Student: An aspartate sits almost at the N-terminal tip of this target, a DUF1987 domain-containing protein from Crocinitomix, and a nanobody is modelled against it.

The target sequence is: MDVITEGSKRTPKIRADFDDGIIEISGISLPENAYDYFLPLHELLDNYITNPRERTTLNFKMEYLNTGSALSVRNLILKLNNKLPKGTLDVNWFYELDDIDILETGQELASLFDNCTFQYIEVDEF

The starting nanobody is: QVQLQESGGGLVQAGGSLRLSCAASGSTSPFNYMGWYRQAPGKQREFVAISLSKSTVYAGSVKGRFTISRDNAKNTVYLQMNSLEPEDTAVYYCNVNDGGTIYWGQGTQVTVSA

Co-folded model of the target and the binder:
């Protein structure tokens, strides 16, 4: 997988394998400007959606999201939901056992989309 | 603070070639994301080519004609532009993603005459 953006203690790691149609975002998301932080991924996805793989998988392994990051995540999923062929997008929302806030955030996001399979995947810890 | 300097632009006849360079300073680590973008008069900035840690991504309009490469020891990214067309006329910008902060160069003019 390519690393698009290195993470830190306060900002998520962004990785992708465009040959396999896999995008992964992980860690804690408290960037000073979430729009700018996710912009490189958005530009790469604009190119990817012109010739996408048969299936596209978007993995979120988020330990924490601030409000700006949740909006950026929403816009990321919305781009793929609206531009990919019907039935070809899988969104895997990972959450730690007992992290009700992360689970509920995923459930709220999933309610906004009509062209993806949204799954909630419990883990003991990240 | 990361600073970027493009070079290699100029005037060239259609069918010709140019090699752009972009040297990055202010970081001791190689960048995972280095890209070339262009902006023609009256148009929005568009991506041209992006070098990632393992792969490269090209805009459809330049694929097969342009090649992005990098020298991590020099923190430098290159754009070899072959078979240039008048439609490639633009200011070419490089950028890098350093831990989520995008740094842009000042741009270098490329003009392709018929």
């Amino acid at each position: 997988m390519d690393v698009i953006t290195e993470g830190s203690k306060r900002t998520p790691k962004i990785r992708a394998d465009f040959d396999d149609g896999i995008i992964e975002i992980s860690g804690i998301s408290l960037p000073e400007n979430a729009y700018d932080y996710f912009l490189p991924l958005h530009e790469l996805l604009d190119n990817y959606i012109t010739n996408p793989r048969e299936r596209t998988t978007l993995n979120f392994k988020m330990e924490y999201l601030n409000t700006g990051s949740a909006l950026s995540v929403r816009n990321l999923i919305l781009k793929l939901n609206n531009k990919l062929p019907k039935g070809t997008l899988d969104v895997n929302w990972f959450y730690e056992l007992d992290d009700i806030d992360i689970l509920e955030t995923g459930q709220e996001l999933a309610s906004l989309f009509d062209n993806c399979t949204f799954q909630y995947i419990e883990v003991d810890e990240f | 603070q990361v600073q970027l300097q493009e070079s290699g632009g100029g005037l060239v006849q259609a069918g010709g070639s140019l090699r752009l360079s972009c040297a990055a300073s202010g970081s001791t680590s190689p960048f995972n994301y280095m890209g070339w973008y262009r902006q023609a008069p009256g148009k929005q900035r568009e991506f041209v080519a992006i070098s990632l840690s393992k792969s490269t991504v090209y805009a459809g309009s330049v694929k097969g004609r342009f090649t992005i490469s990098r020298d991590n020891a020099k923190n430098t990214v290159y754009l070899q532009m072959n078979s240039l067309e008048p439609e490639d006329t633009a200011v070419y910008y490089c950028n890098v993603n350093d831990g989520g902060t995008i740094y842009w160069g000042q741009g270098t003019q490329v003009t392709v005459s018929a």

How do they meet?

Tutor: That aspartate, target D2, hydrogen bonds to the binder's CDR2. The site continues along the target's first strand and across a helical face that includes P40, E43, L44 and N47. All structures and binding outcomes here come from computation, not measurement. Numbering runs sequentially along each chain, with no antibody scheme.

Student: The backbone of binder K54, in CDR2, hydrogen bonds to target D2. What does K54N do?

Tutor: It is predicted to bind much more weakly, and no reliable pose emerges. A backbone bond alone doesn't explain that, though losing a positive charge near an acidic target may matter.

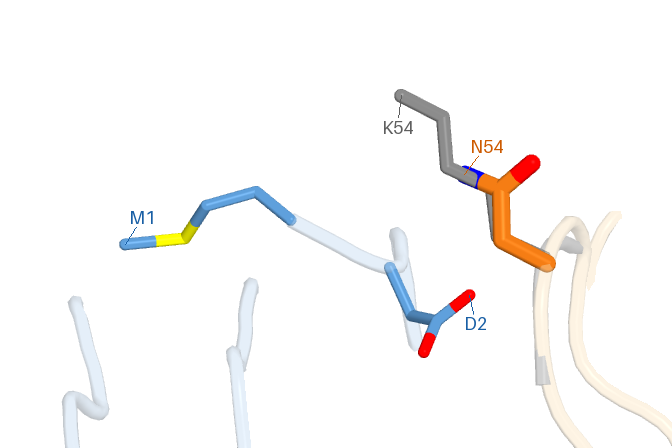
K54N is shown beside target M1 and D2, with the old side chain gray, the new one orange and target residues blue. These views use one predicted model apiece and draw its polar contacts as dashes; the discussion ignores those that don't recur across predictions.

Student: In CDR3, I102 rests on target P40. What about I102A?

Tutor: That is a predicted loss. The pose shifts, alanine only grazes target D36, and binder Y37 loses its hydrogen bond to target E43. A methyl group is probably too small to support the loop against the helix.

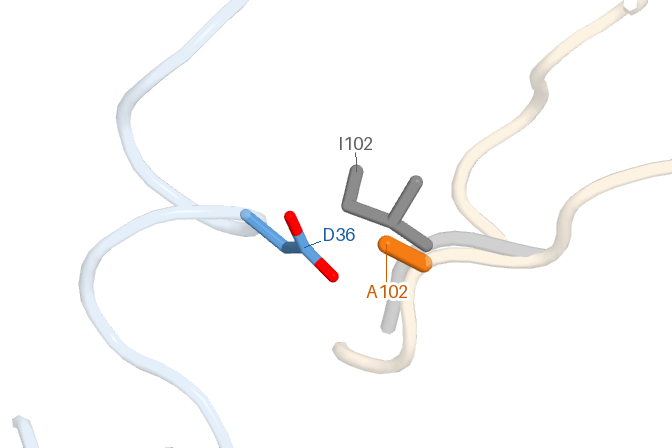
I102A appears near target D36, with the old binder laid onto the new pose.

Student: The next mutant combines N32D, G100S and T101R. In CDR1, N32 touches target V3 and hydrogen bonds to E6. In CDR3, G100 brushes target T5, D36 and Y37, while T101 has no lasting partner.

Tutor: It is predicted to bind more tightly and becomes the running best. In a shifted pose, D32 hydrogen bonds to target T5 and the E6 backbone, S100 makes only glancing contacts, and R101 forms a salt bridge with target E32. That charge pair plausibly helps, but the credit belongs to the substitutions jointly.

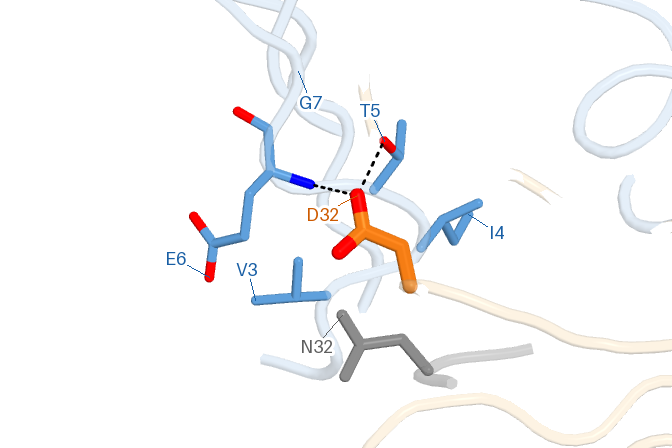
N32D is drawn with target V3 through G7.

Student: From there, what about D32K, N97S and S100D? Binder D32 holds target T5 and E6, N97 skims target T5 and Y37, and S100 skims target S8, T11 and Y37.

Tutor: The predicted loss is large, with no dependable pose. Removing the aspartate's hydrogen bonds could contribute, as could adding an acid to CDR3 near an acidic surface.

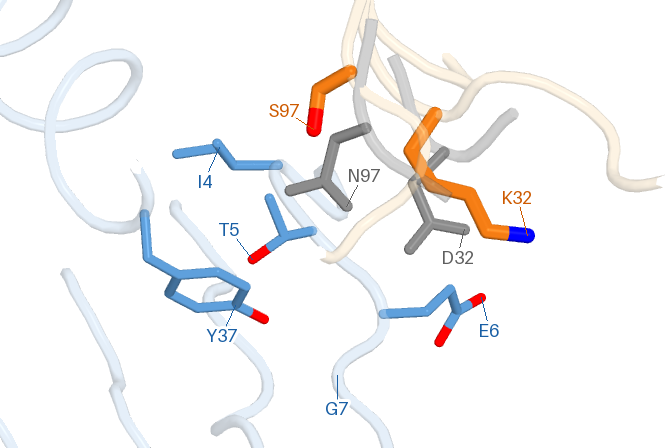
D32K and N97S are shown with target I4 through G7 and Y37.

Student: And D32I, S53Q and G99K? Besides D32's bonds to target T5 and E6, binder S53 bonds to target D2 and V3, and the G99 backbone to target T11.

Tutor: Together they are predicted to destabilize the complex severely, leaving its geometry uncertain. Each CDR has a hydrogen-bonding residue replaced, so any of them could be responsible.

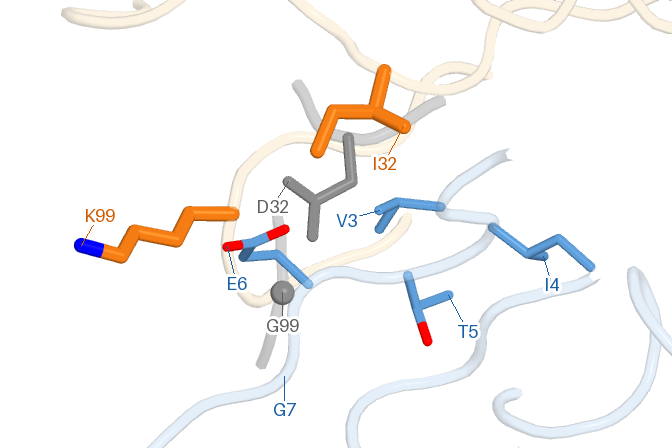
D32I and G99K appear alongside target V3 through G7.

Student: In CDR2, L52 lies against target D2 and I4. How does L52Y fare?

Tutor: It is predicted to be advantageous and is carried forward. Tyrosine keeps both partners and reaches target L44, although binder S53 gives up hydrogen bonds to target D2 and V3. The larger ring seems to span the nonpolar surface between strand and helix.

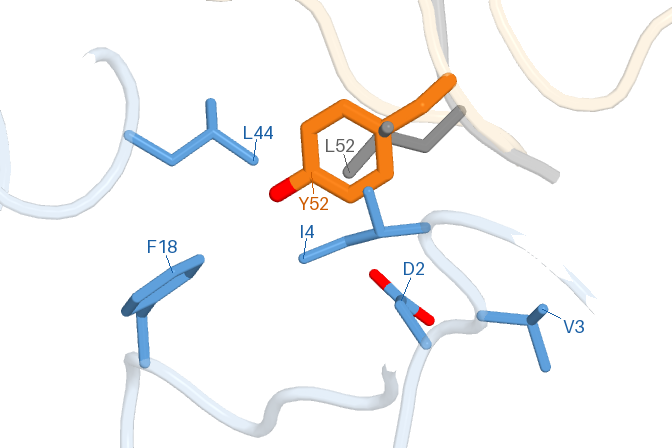
L52Y is shown among target D2, V3, I4, F18 and L44.

Student: Binder Y33 sits on target P40, S55 hydrogen bonds to target D2, and R101 pairs with target E32. What happens with Y33L, S55F and R101H?

Tutor: Predicted binding is far weaker, and the binder has no convincing placement. Phenylalanine lacks serine's hydroxyl and histidine is mostly uncharged, so the polar links at both ends of the site may fail.

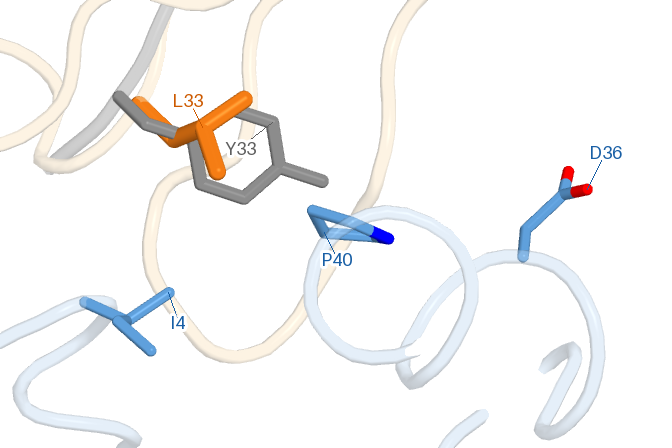
Y33L is laid onto the earlier pose beside target I4, D36 and P40.

Student: What of D32F, Y52E and I102L? Binder D32 bonds to target T5 and E6, Y52 covers target D2, I4 and L44, and I102 now leans on target D36.

Tutor: This set is predicted to be highly damaging. There is no trustworthy pose to inspect, but glutamate would bring a negative charge to a largely nonpolar patch beside target D2, and phenylalanine cannot make aspartate's side-chain bonds.

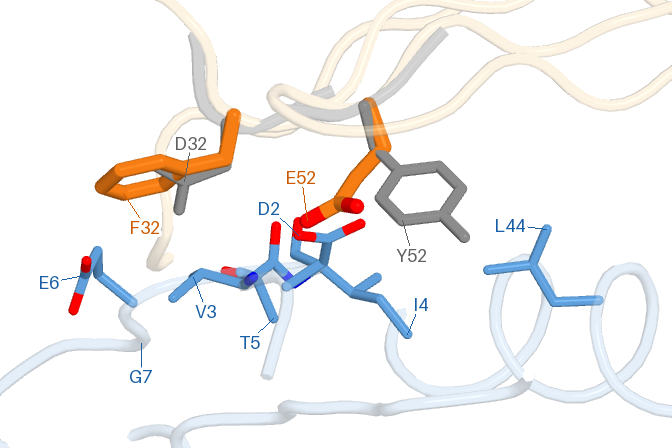
Y52E and D32F are laid onto the earlier pose with target D2 through G7 and L44.

Student: Suppose the substitutions are Y33L, S53L and R101Y, where the old residues meet target P40, D2 and E32 respectively.

Tutor: A large predicted loss follows. The binder docks differently, with L33 against target L39, P40 and E43, while L53 and Y101 find no steady partner. Losing the salt bridge and the CDR2 contact probably outweighs the new packing.

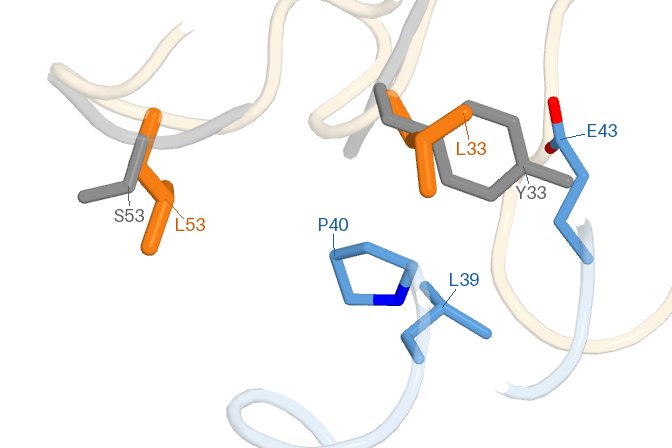
Y33L and S53L are shown with target L39, P40 and E43, the old binder laid onto the new pose.

Student: Then Y33W, S53A and V57G? Binder Y33 touches target P40, S53 touches target D2, and V57, in CDR2, lies on target L44 and N47.

Tutor: The mutant is predicted to bind much more weakly. Tryptophan reaches target I4 as well as P40, and alanine still meets D2, but glycine hardly reaches L44. The binder's framework also loses packing, Y37 on target E43 and W104 on target L39. A looser hold on the helix is a possible cause, though no substitution is isolated.

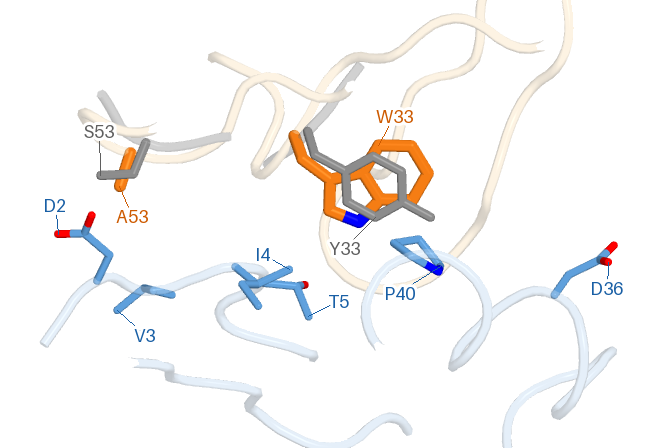
Y33W and S53A appear with target D2 through T5, D36 and P40.

Student: The backbone of binder G99 hydrogen bonds to target T11 and Y37. What does G99M do alone?

Tutor: It is predicted to destabilize the complex greatly, and no clear pose remains. The loop may need glycine's small size or flexibility to fit here.

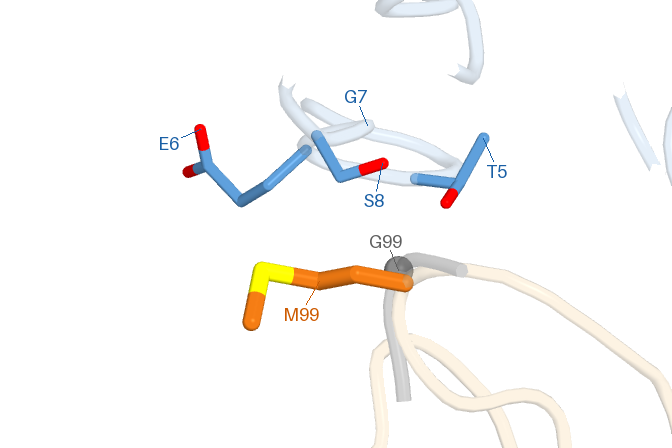
G99M is drawn beside target T5, E6, G7 and S8.

Student: How about I102Y, at the binder's contact with target D36?

Tutor: That brings a large predicted loss, even though tyrosine touches target D36, L39 and P40. The contacts don't explain it; perhaps the ring is too bulky to sit comfortably against the helix.

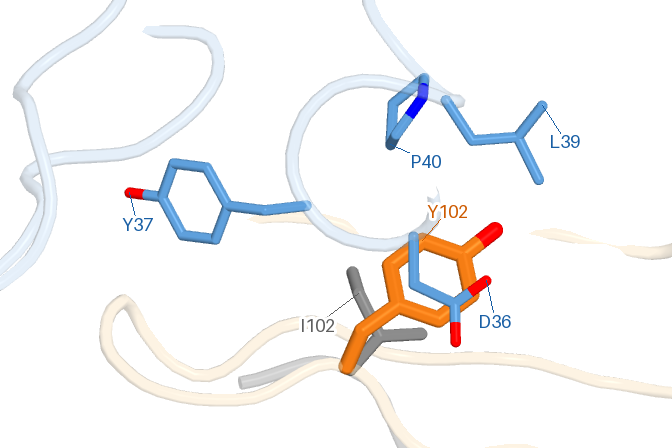
I102Y is shown with target D36, Y37, L39 and P40.

Student: And I102Y together with Y52D and S53A? Binder I102 meets target D36, Y52 covers target D2, I4 and L44, and S53 touches target D2.

Tutor: Predicted binding is again far weaker than for the running best, with no settled pose. I102Y could be enough by itself, and an aspartate replacing the ring next to target D2 may add repulsion.

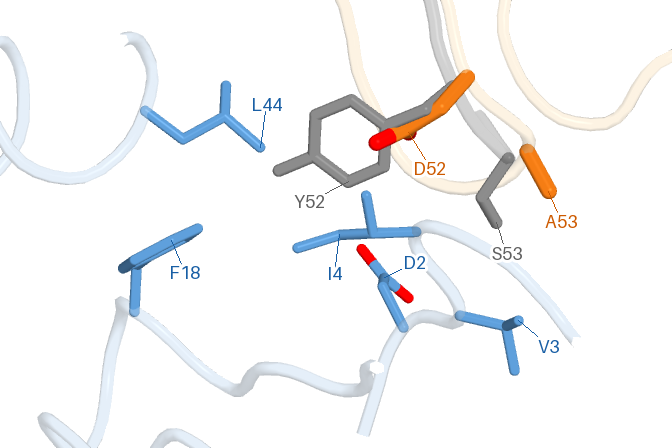
Y52D and S53A are laid onto the earlier pose near target D2, V3, I4, F18 and L44.

Student: Back at binder G99, with its backbone bonds to target T11 and Y37, what does G99N give?

Tutor: It is predicted to be damaging. Asparagine keeps those bonds and adds others to target T5 and the E6 backbone. However, binder D32 loses its hold on T5 and lies near the like charge of target E6. The new side chain apparently competes with D32 for the same partners.

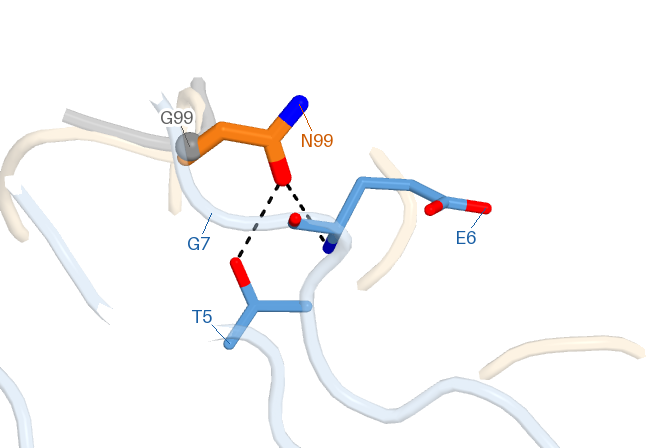
G99N appears next to target T5, E6 and G7.

Student: What if binder I102, resting on target D36, is shortened by I102V?

Tutor: The predicted gain is large, and this becomes the running best. Valine lies against target D36 and Y37, while binder Y33 regains target I4 and R101 adds packing to its salt bridge with target E32. Since alanine and tyrosine both fare worse than isoleucine, a compact branched group seems to fill the space while letting its neighbours settle.

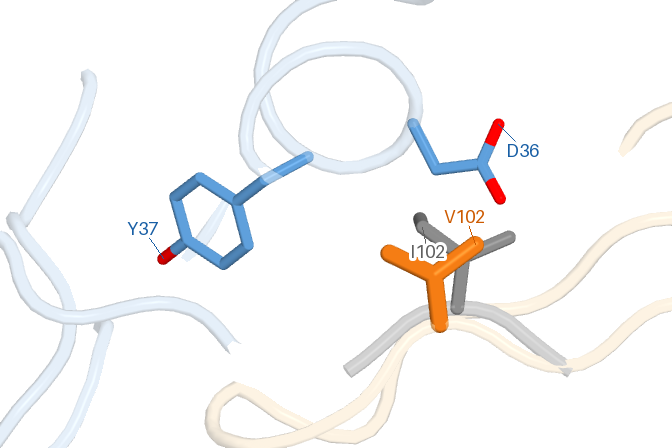
I102V is shown with target D36 and Y37.

Student: With binder V102 against target D36 and Y37, how does V102N compare?

Tutor: It is predicted to bind more weakly. Asparagine hydrogen bonds to the target D36 backbone but leaves target Y37, and binder R101 loses its packing on target E32. The polar bond presumably fails to repay the lost nonpolar fit.

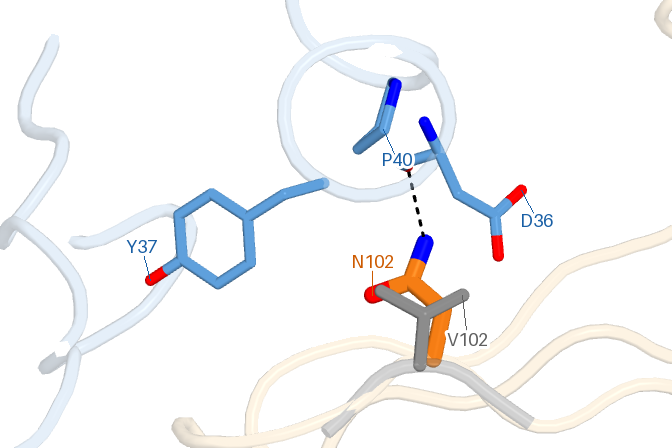
V102N is drawn with target D36, Y37 and P40.

Student: Binder D32 still bonds to target T5 and the E6 backbone. What about D32K by itself?

Tutor: It is predicted to be very damaging, and the model cannot place the binder reliably. Lysine might look suited to an acidic target, but this spot probably needs a short hydrogen-bond acceptor.

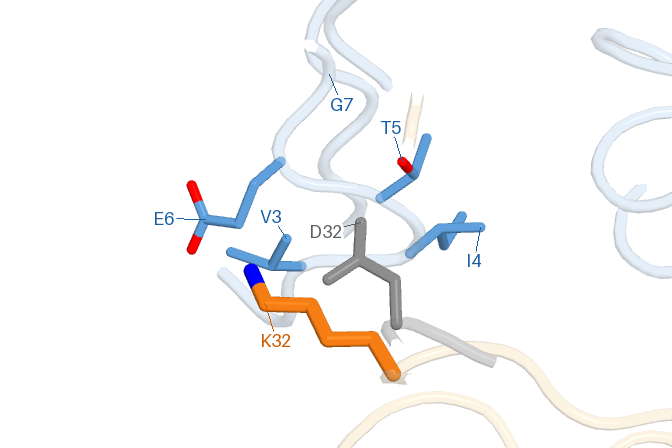
D32K is laid onto the earlier pose beside target V3 through G7.

Student: Binder V57 lies on target L44 and N47. What does V57N do?

Tutor: It is predicted to be tolerated, with essentially no change, so the running best keeps valine. Asparagine retains both contacts and hydrogen bonds to target N47, as does the backbone of binder Y58. Those bonds may merely replace ones made with water.

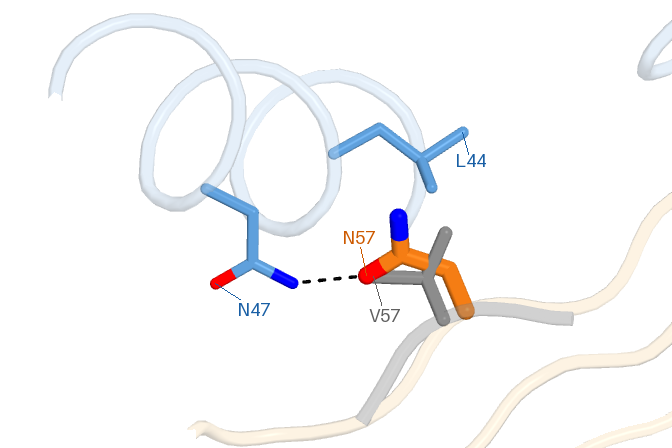
V57N appears beside target L44 and N47.

Student: Which design comes out best overall?

Tutor: The one carrying N32D, L52Y, G100S, T101R and I102V, which is predicted to bind much more tightly than the start and has a confidently modelled interface.

Its sequence is: QVQLQESGGGLVQAGGSLRLSCAASGSTSPFDYMGWYRQAPGKQREFVAISYSKSTVYAGSVKGRFTISRDNAKNTVYLQMNSLEPEDTAVYYCNVNDGSRVYWGQGTQVTVSA

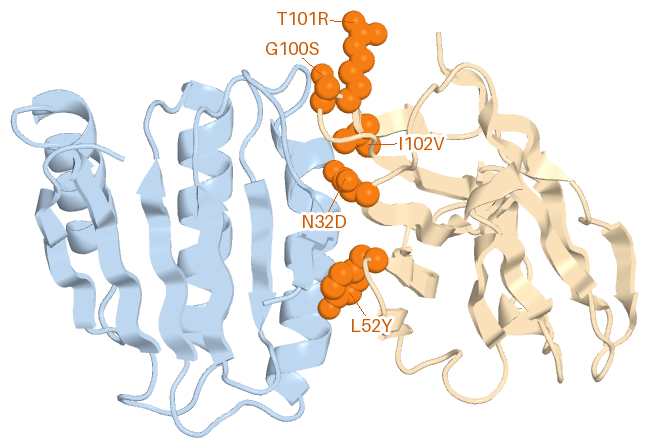
The whole final complex is shown with the target pale blue, the binder pale orange and the side chains that differ from the start as orange spheres.

Student: So what does this target want from a binder?

Tutor: The predictions favor nonpolar packing bordered by well-placed polar groups. The clearest preferences in the binder are tyrosine at 52, spanning target I4 and L44, and valine at 102, against target D36 and Y37. They also favor aspartate at 32 for target T5 and E6, glycine at 99 for backbone bonds to target T11 and Y37, and keeping K54.

Binder R101 at target E32, Y33 on target I4 and P40, and S53 and S55 at target D2 look useful too, though they change only in combinations. Binder Y37, F47 and W104 line the helix from the framework, and position 57 accepts valine or asparagine.

The predictions argue against lysine at 32, methionine or asparagine at 99, a tiny, bulky or polar residue at 102 and, less certainly, an acid at 52. They favor side chains that fit alongside their neighbours over those that simply add contacts.